Mutations in a nanobody against a DUF1801 protein

The target is a DUF1801 domain-containing protein from Flavobacteriales.

Target sequence: MNFELEKQWRALQKKLGEKIGETPEINSILFVIGLQELNIEFNKLTKDQKVEVMHIGLCVIFTPQGYYKPIGRDQDGWIHFDTVKKFPKLDADEQEEIIKEAIVEYYEA

Starting nanobody, numbered sequentially along the chain: QLQLVESGGGLVQAGGSMRLSCAASRNIARIQVGWHRQAPGKQRELVAKILVGRTYYADSVKGRFTISRDNTKNTVYLQMNSLKVEDTAVYYCAAFEFLILPSYWGQGTQVTVSS

Predicted structure:
């Protein structure tokens, strides 16, 4: 357990929650990051497109660490990523911690 | 756990066609699945990928290859047409599931295009 990360995480959740009106979880934050990358209105998205947006958010937060790289936009303007570095095997707690750390770093940049 | 098994590779003459299959051990409807290839002495490269209905193709295969998915069979296909000697490689199926950071990889299937 990384106590300093959890402190940073809760502080981020509080800060974002004041703007959103509820305490956001990982999926919601990744969705917001993906929307920001695409610069589109979220209320015009299908359920499947919301999944695609969350994937974009995940790729964005891991790009500075070298796990992904952007490879261009398709004709609808959607950004695509390719895998550069493989993640090691991770259990659920390890994955959550690494994702939280990447999100915190994203907002500190 | 998600297991991926590629099939359909083999030897084909240039200009020919071949279809690769990637059978998954469970439902892949909302999982990103892609085909990568690695030629001898080269780095692995993305060939094509599909998430839900959105597809992406590398420039080197655009117009010649088509990725598709049959969710009832938990299988992703790569239809390869107008094959070139340069398409010779081991082709890998890979899956990326949202919030499961390690990708799942198959063992690969050899495609050899002879002149």
């Amino acid at each position: 357990m990384n106590f300093e990360l959890e402190k940073q995480w809760r502080a981020l959740q509080k800060k974002l929650g004041e703007k959103i009106g509820e305490t956001p979880e990982i999926n919601s934050i990744l969705f917001v990051i993906g929307l920001q990358e695409l610069n589109i209105e979220f209320n015009k998205l299908t359920k499947d497109q919301k999944v695609e947006v969350m994937h974009i958010g995940l790729c964005v937060i891991f790009t500075p660490q070298g796990y992904y790289k952007p490879i261009g936009r398709d004709q609808d303007g959607w950004i695509h990523f390719d895998t550069v570095k493989k993640f090691p095997k991770l259990d659920a707690d390890e994955q959550e911690e690494i994702i939280k750390e990447a999100i915190v770093e994203y907002y500190e940049a | 756990q998600l297991q991926l098994v590629e099939s359909g590779g083999g030897l084909v003459q240039a200009g020919g066609s071949m279809r690769l299959s990637c059978a998954a051990s469970r439902n892949i409807a909302r999982i990103q699945v892609g085909w990568h290839r690695q030629a001898p002495g080269k780095q692995r490269e993305l060939v094509a990928k599909i998430l839900v209905g959105r597809t992406y193709y590398a420039d080197s295969v655009k117009g010649r290859f088509t990725i598709s998915r049959d969710n009832t069979k938990n299988t992703v296909y790569l239809q390869m047409n107008s094959l070139k000697v340069e398409d010779t490689a081991v082709y890998y199926c890979a899956a990326f599931e949202f919030l499961i950071l390690p990708s799942y990889w198959g063992q690969g299937t050899q495609v050899t295009v002879s002149s």

Nothing here has been measured: the structures and all effects on binding are a model's predictions.

1. What happens when L51I moves a side-chain branch closer to the backbone in the binder's CDR2? Result: The variant is about as likely to bind, by the model, so the starting design stays. Leucine lies against target E52 and H55, while isoleucine keeps only E52, at no evident cost.

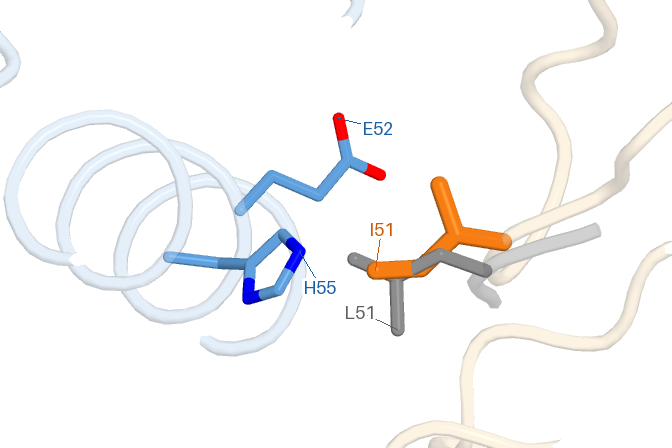
L51I beside target E52 and H55, with the old side chain gray, the new one orange and target residues blue. Throughout, dashed lines are the polar contacts of just the one model drawn; the discussion ignores those that don't recur across predictions.

2. How does P102R in CDR3 fare? Result: The calculation favors it, making this the best design so far. Proline's contact with target F87 gives way to a hydrogen bond from arginine to the backbone of target L90. Binder F96 also gains target Y68 and F87, so the benefit may be partly indirect.

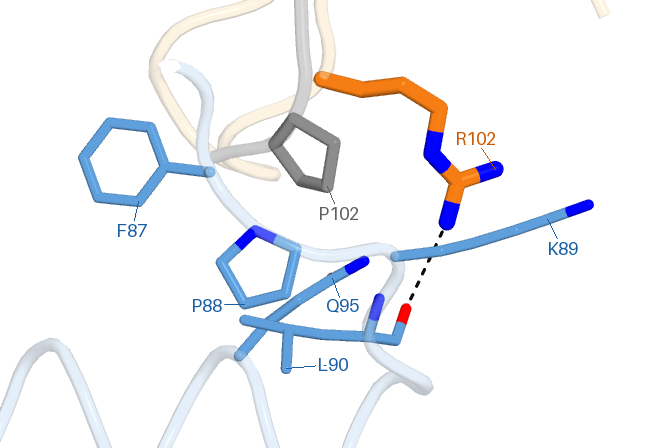
P102R near target F87, K89, L90 and Q95.

3. What about V52L in CDR2 with I100S in CDR3? Result: The pair is superior by the score, and both are carried forward. L52 still rests on target D48 and V51 but leaves E52. S100 keeps the backbone hydrogen bond to target Q95 while giving up isoleucine's packing there. These contacts do not readily explain the gain, and neither mutation can be credited alone.

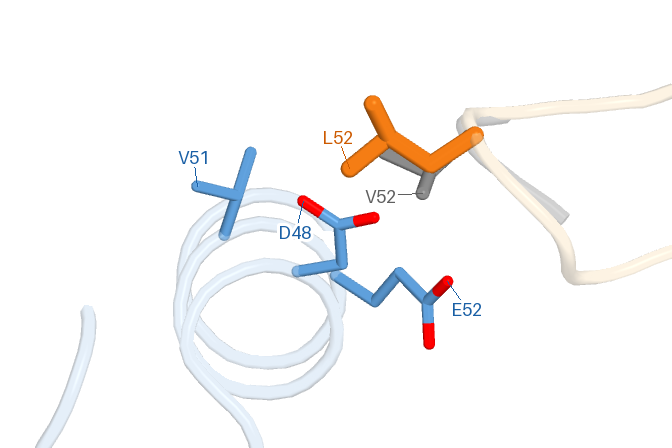
V52L beside target D48, V51 and E52.

4. What follows from L52S in CDR2 with F98M and L99G in CDR3? Result: By the model, binding is less likely. S52 exchanges target V51 for E52, M98 retains target M54, H55 and L58, and G99 loses most of leucine's faint contacts. Reduced hydrophobic contact may be responsible, but the three effects cannot be separated.

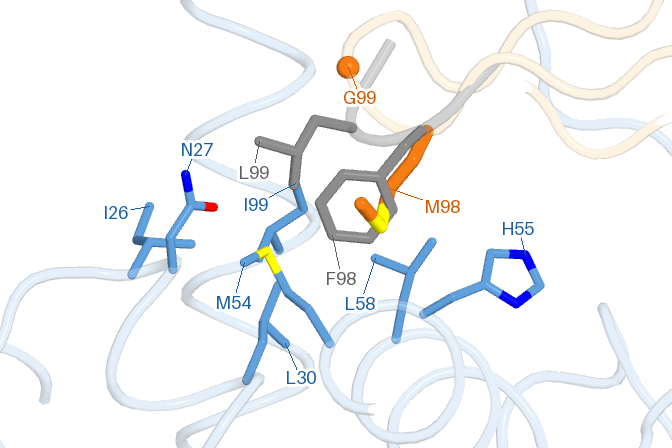
F98M and L99G near target N27, L30, M54, H55 and L58.

5. And if L99G comes with R30G and I31M in CDR1? Result: The calculation strongly disfavors the set. Binder position 30 stops grazing target D48 and V51, position 31 has no stable contact either way, and G99 only brushes target Q95. Such small losses explain little, though two new glycines might loosen the loops.

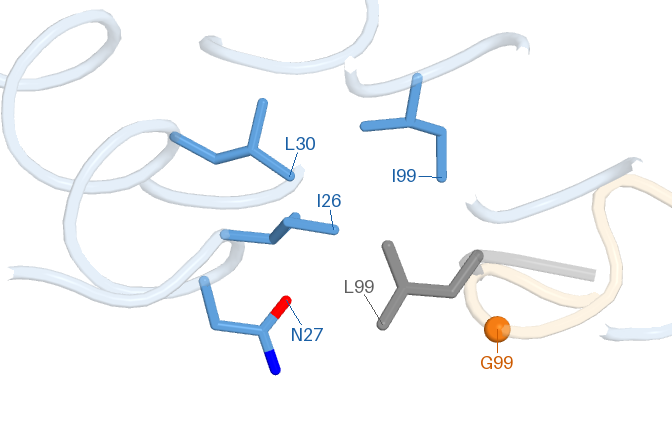
L99G near target I26, N27, L30 and I99.

6. How do L52W and R54A in CDR2 fare alongside L99D? Result: They are far inferior by the score. The model can no longer place the binder reliably. Alanine cannot make R54's salt bridges to target E52, D74 and D76, a plausible cause, although the bulky tryptophan and charged aspartate may contribute.

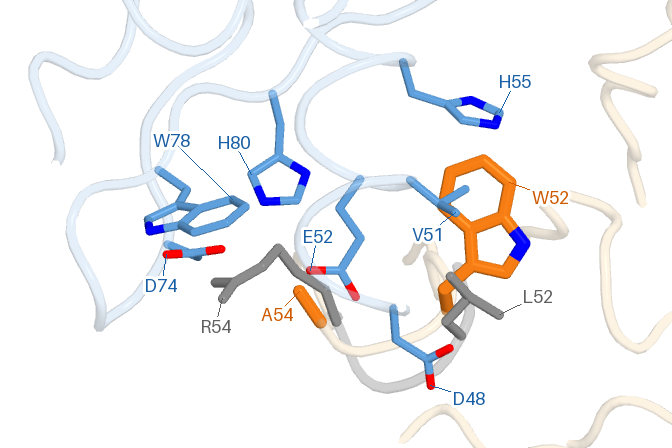
R54A and L52W, overlaid on the earlier pose, near target D48, E52, D74 and W78.

7. What if each loop changes, through R30K, G53I and L101R? Result: This variant is much less likely to bind, by the model. K30 forms a salt bridge with target D48, and I53 meets target Q49 and E52, but binder R54 loses its bridge to E52. R101 hydrogen-bonds to target N27 and abandons F62 and F87. A charge probably suits that hydrophobic patch poorly, though this round does not isolate it.

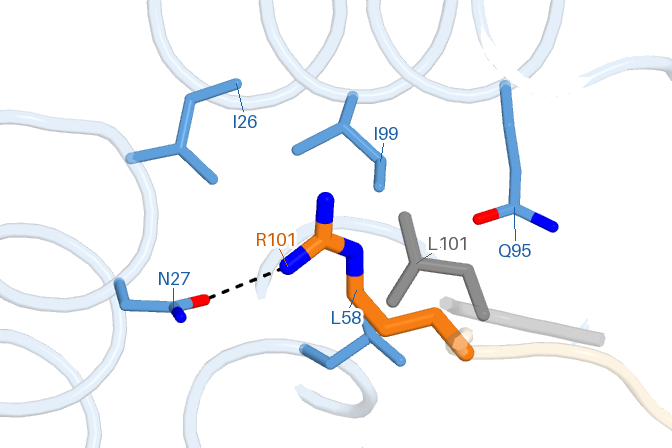
L101R near target N27, L58, Q95 and I99, with the old binder overlaid on the new pose.

8. What does an aromatic ring do in CDR3, with R102Y? Result: It is heavily disfavored by the calculation. Arginine now only skims target L90 and Q95, whereas tyrosine leans on K89. Binder F98 loses target L58, and binder S100 trades its backbone hydrogen bond to target Q95 for a side-chain one, suggesting an unhelpful shift of the loop.

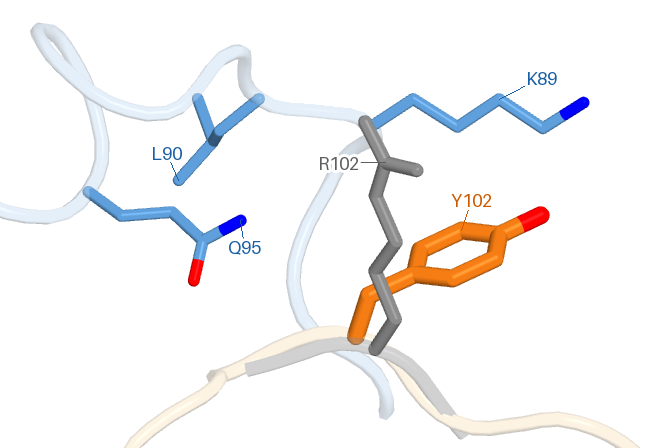
R102Y beside target K89, L90 and Q95.

9. Where does R30L with F98M leave the design? Result: It is about level by the score, and the best design so far stands. L30 drops arginine's marginal contacts, while M98 covers target M54, H55 and L58 as phenylalanine does. A flexible hydrophobic chain seems able to stand in for the ring.

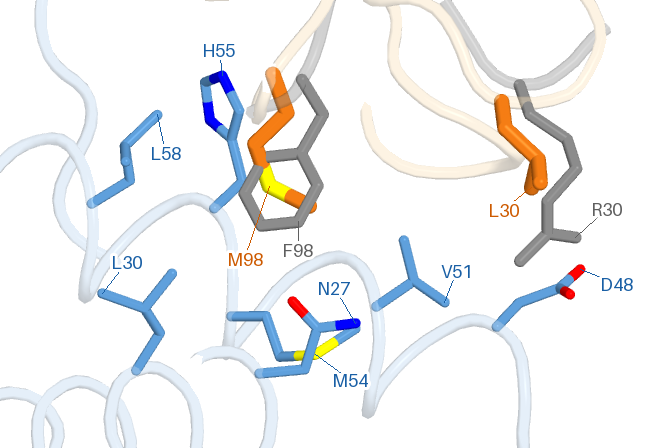
F98M and R30L near target D48, V51, M54, H55 and L58.

10. What comes of G53A and Y56V in CDR2 with F96Y in CDR3? Result: The model finds binding far less likely. No dependable pose emerges. Y56 normally hydrogen-bonds to the backbone of target I71 and lies across I71, G72, R73 and H80. Valine lacks that reach and hydroxyl, which may matter, as may the hydroxyl added where F96 meets target L58 and Y68.

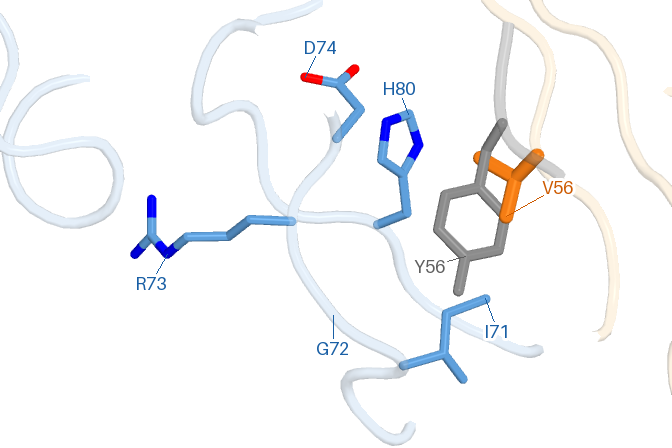
Y56V beside target I71, G72, R73 and H80.

11. How does L51I behave in the best design so far? Result: Here the calculation disfavors it. Leucine's packing against target E52 and H55 dwindles to glancing contact, and binder F98 loses target M54. Since round 1 shows no real change, the cost apparently depends on the surrounding sequence.

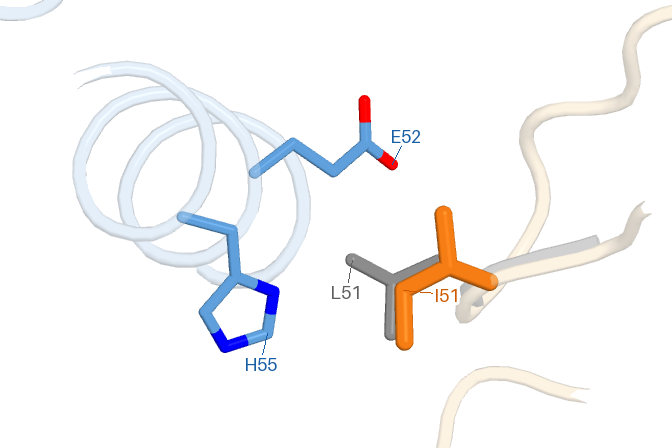
L51I beside target E52 and H55.

12. What about L52Y together with R102N? Result: The pair is inferior by the score. Y52 touches target D48 and V51 just as leucine does, and N102 keeps a faint contact with target Q95 while losing L90. The contacts offer no clear explanation.

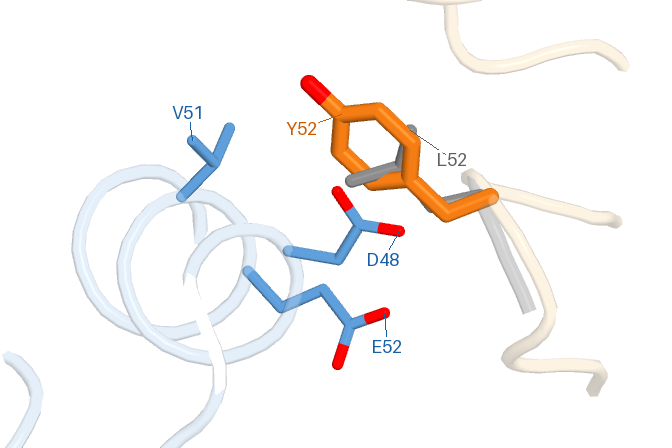
L52Y beside target D48, V51 and E52.

13. What is the effect of L101G in CDR3? Result: Binding becomes much less likely, by the model. Leucine nestles among target L58, F62, F87 and I99, whereas with glycine the binder's placement is uncertain. This single mutation suggests that L101 is a hydrophobic anchor.

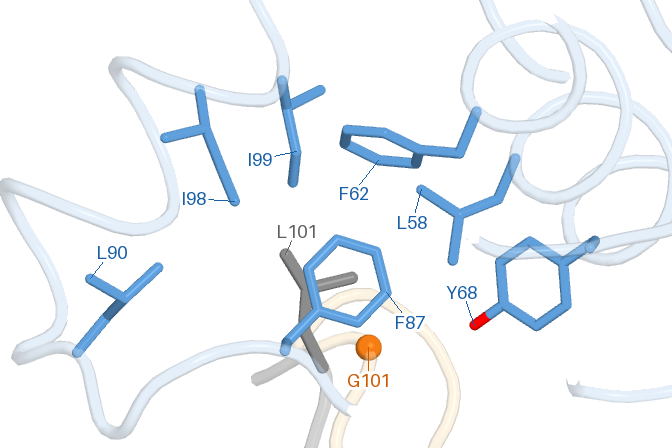
L101G among target L58, F62, F87 and I99.

14. How do R30G and Q32E in CDR1 combine with L99G? Result: By the score, they are far inferior. E32 reaches target H55 where glutamine has no lasting contact, while both glycines shed light contacts. The R30G and L99G pair also occurs in round 5, which casts suspicion on it without proving it responsible.

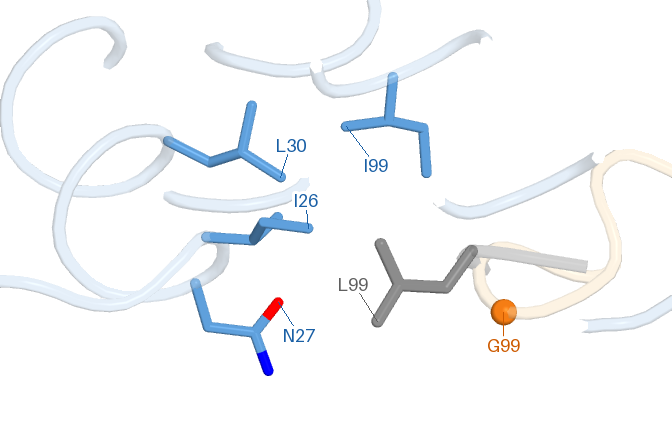
L99G near target I26, N27, L30 and I99.

15. What happens with R54Y in CDR2? Result: The calculation disfavors it sharply. The bound arrangement is unresolved. Arginine rests against target W78 and H80 while pairing with acidic E52, D74 and D76. Tyrosine could offer packing but has no positive charge, the likely deficit.

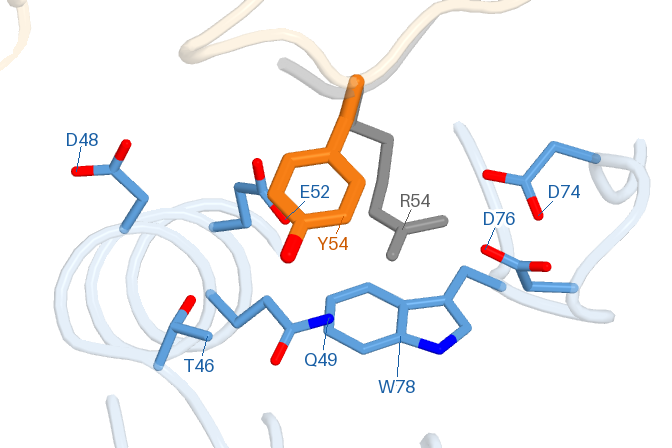
R54Y, overlaid on the earlier pose, near target E52, D74, D76 and W78.

16. And with R54F? Result: This too is far less likely to bind, by the model. Again there is no trustworthy pose. Neither ring can form arginine's salt bridges, which strengthens the inference that this acidic patch needs a positive partner.

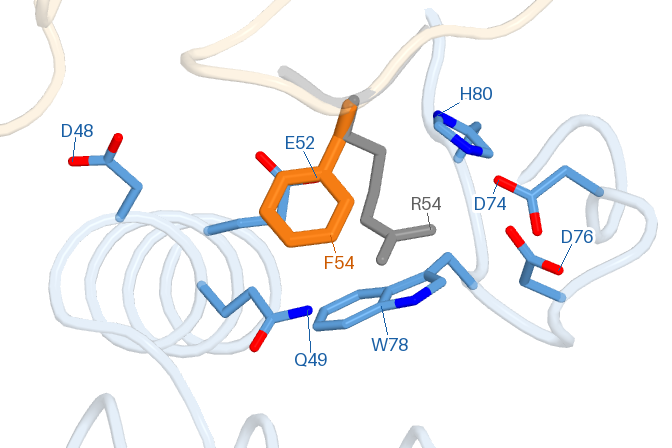
R54F near target E52, D74, D76, W78 and H80.

17. What if the three loops receive R30D, G53S and L99G? Result: The calculation favors the set, which becomes the best design so far. Where G53 only grazes target E52, serine hydrogen-bonds to it through both backbone and side chain. D30 has no persistent contact, and G99 only brushes target Q95. The new bonds are a plausible source of the gain, but G53S is not tested alone.

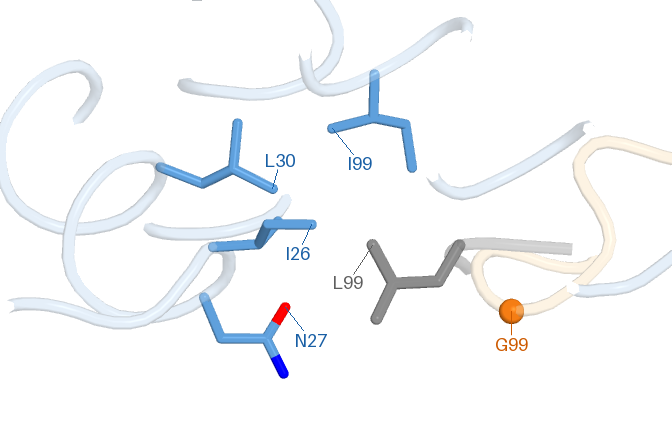
L99G near target I26, N27, L30 and I99.

18. How does Y56T in CDR2 fare with G99Y and L101I in CDR3? Result: The variant is greatly inferior by the score. The model settles on no reliable complex. Threonine is probably too short to replace Y56 along target I71, G72 and H80, isoleucine may fit target L58 and F87 differently, and Y99 adds bulk near target Q95. Any of these could contribute.

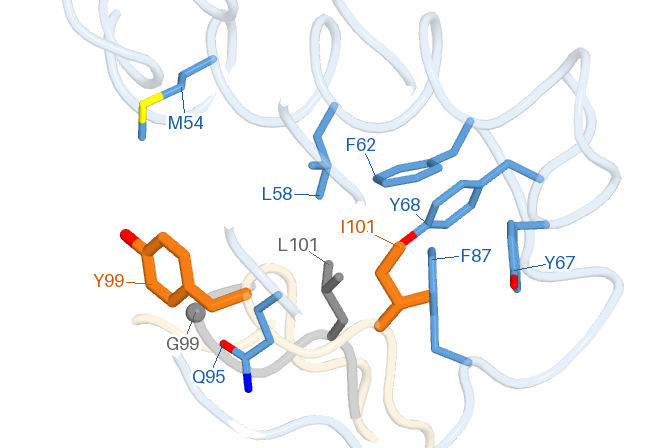
L101I and G99Y, overlaid on the earlier pose, near target L58, F62, F87 and Q95.

The best design overall comes from round 17 and carries R30D, V52L, G53S, L99G, I100S and P102R. By the model, it is far more likely to bind than the starting design, and its interface is predicted with confidence.

Final nanobody: QLQLVESGGGLVQAGGSMRLSCAASRNIADIQVGWHRQAPGKQRELVAKILLSRTYYADSVKGRFTISRDNTKNTVYLQMNSLKVEDTAVYYCAAFEFGSLRSYWGQGTQVTVSS

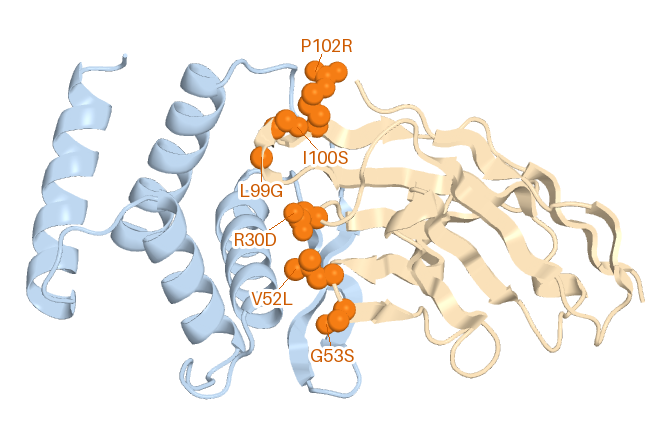
The final complex, with the target pale blue, the binder pale orange and side chains that differ from the start as orange spheres.

What, then, does this target want? In CDR2, the predictions favor arginine at 54 against the target's acidic E52, D74 and D76. They also favor designs with tyrosine at 56 along target I71 and H80, a small hydrogen-bonding serine at 53 facing target E52, and leucines at 51 and 52 against target H55 and V51, respectively. Of these four positions, only 51 is tested alone. Binder K49 hydrogen-bonds to target H80 and F81 but is never varied.

In CDR3, the predictions favor hydrophobic side chains around target L58 and F87: leucine at 101, phenylalanine at 96, and phenylalanine or perhaps methionine at 98. Arginine is preferred to proline or tyrosine at 102, even though it ends up near the positive target K89. The clearest things to avoid, by the model, are an uncharged residue at 54, glycine at 101 and tyrosine at 102. Combined mutations also warn against arginine at 101, a short side chain at 56, and glycines at both 30 and 99.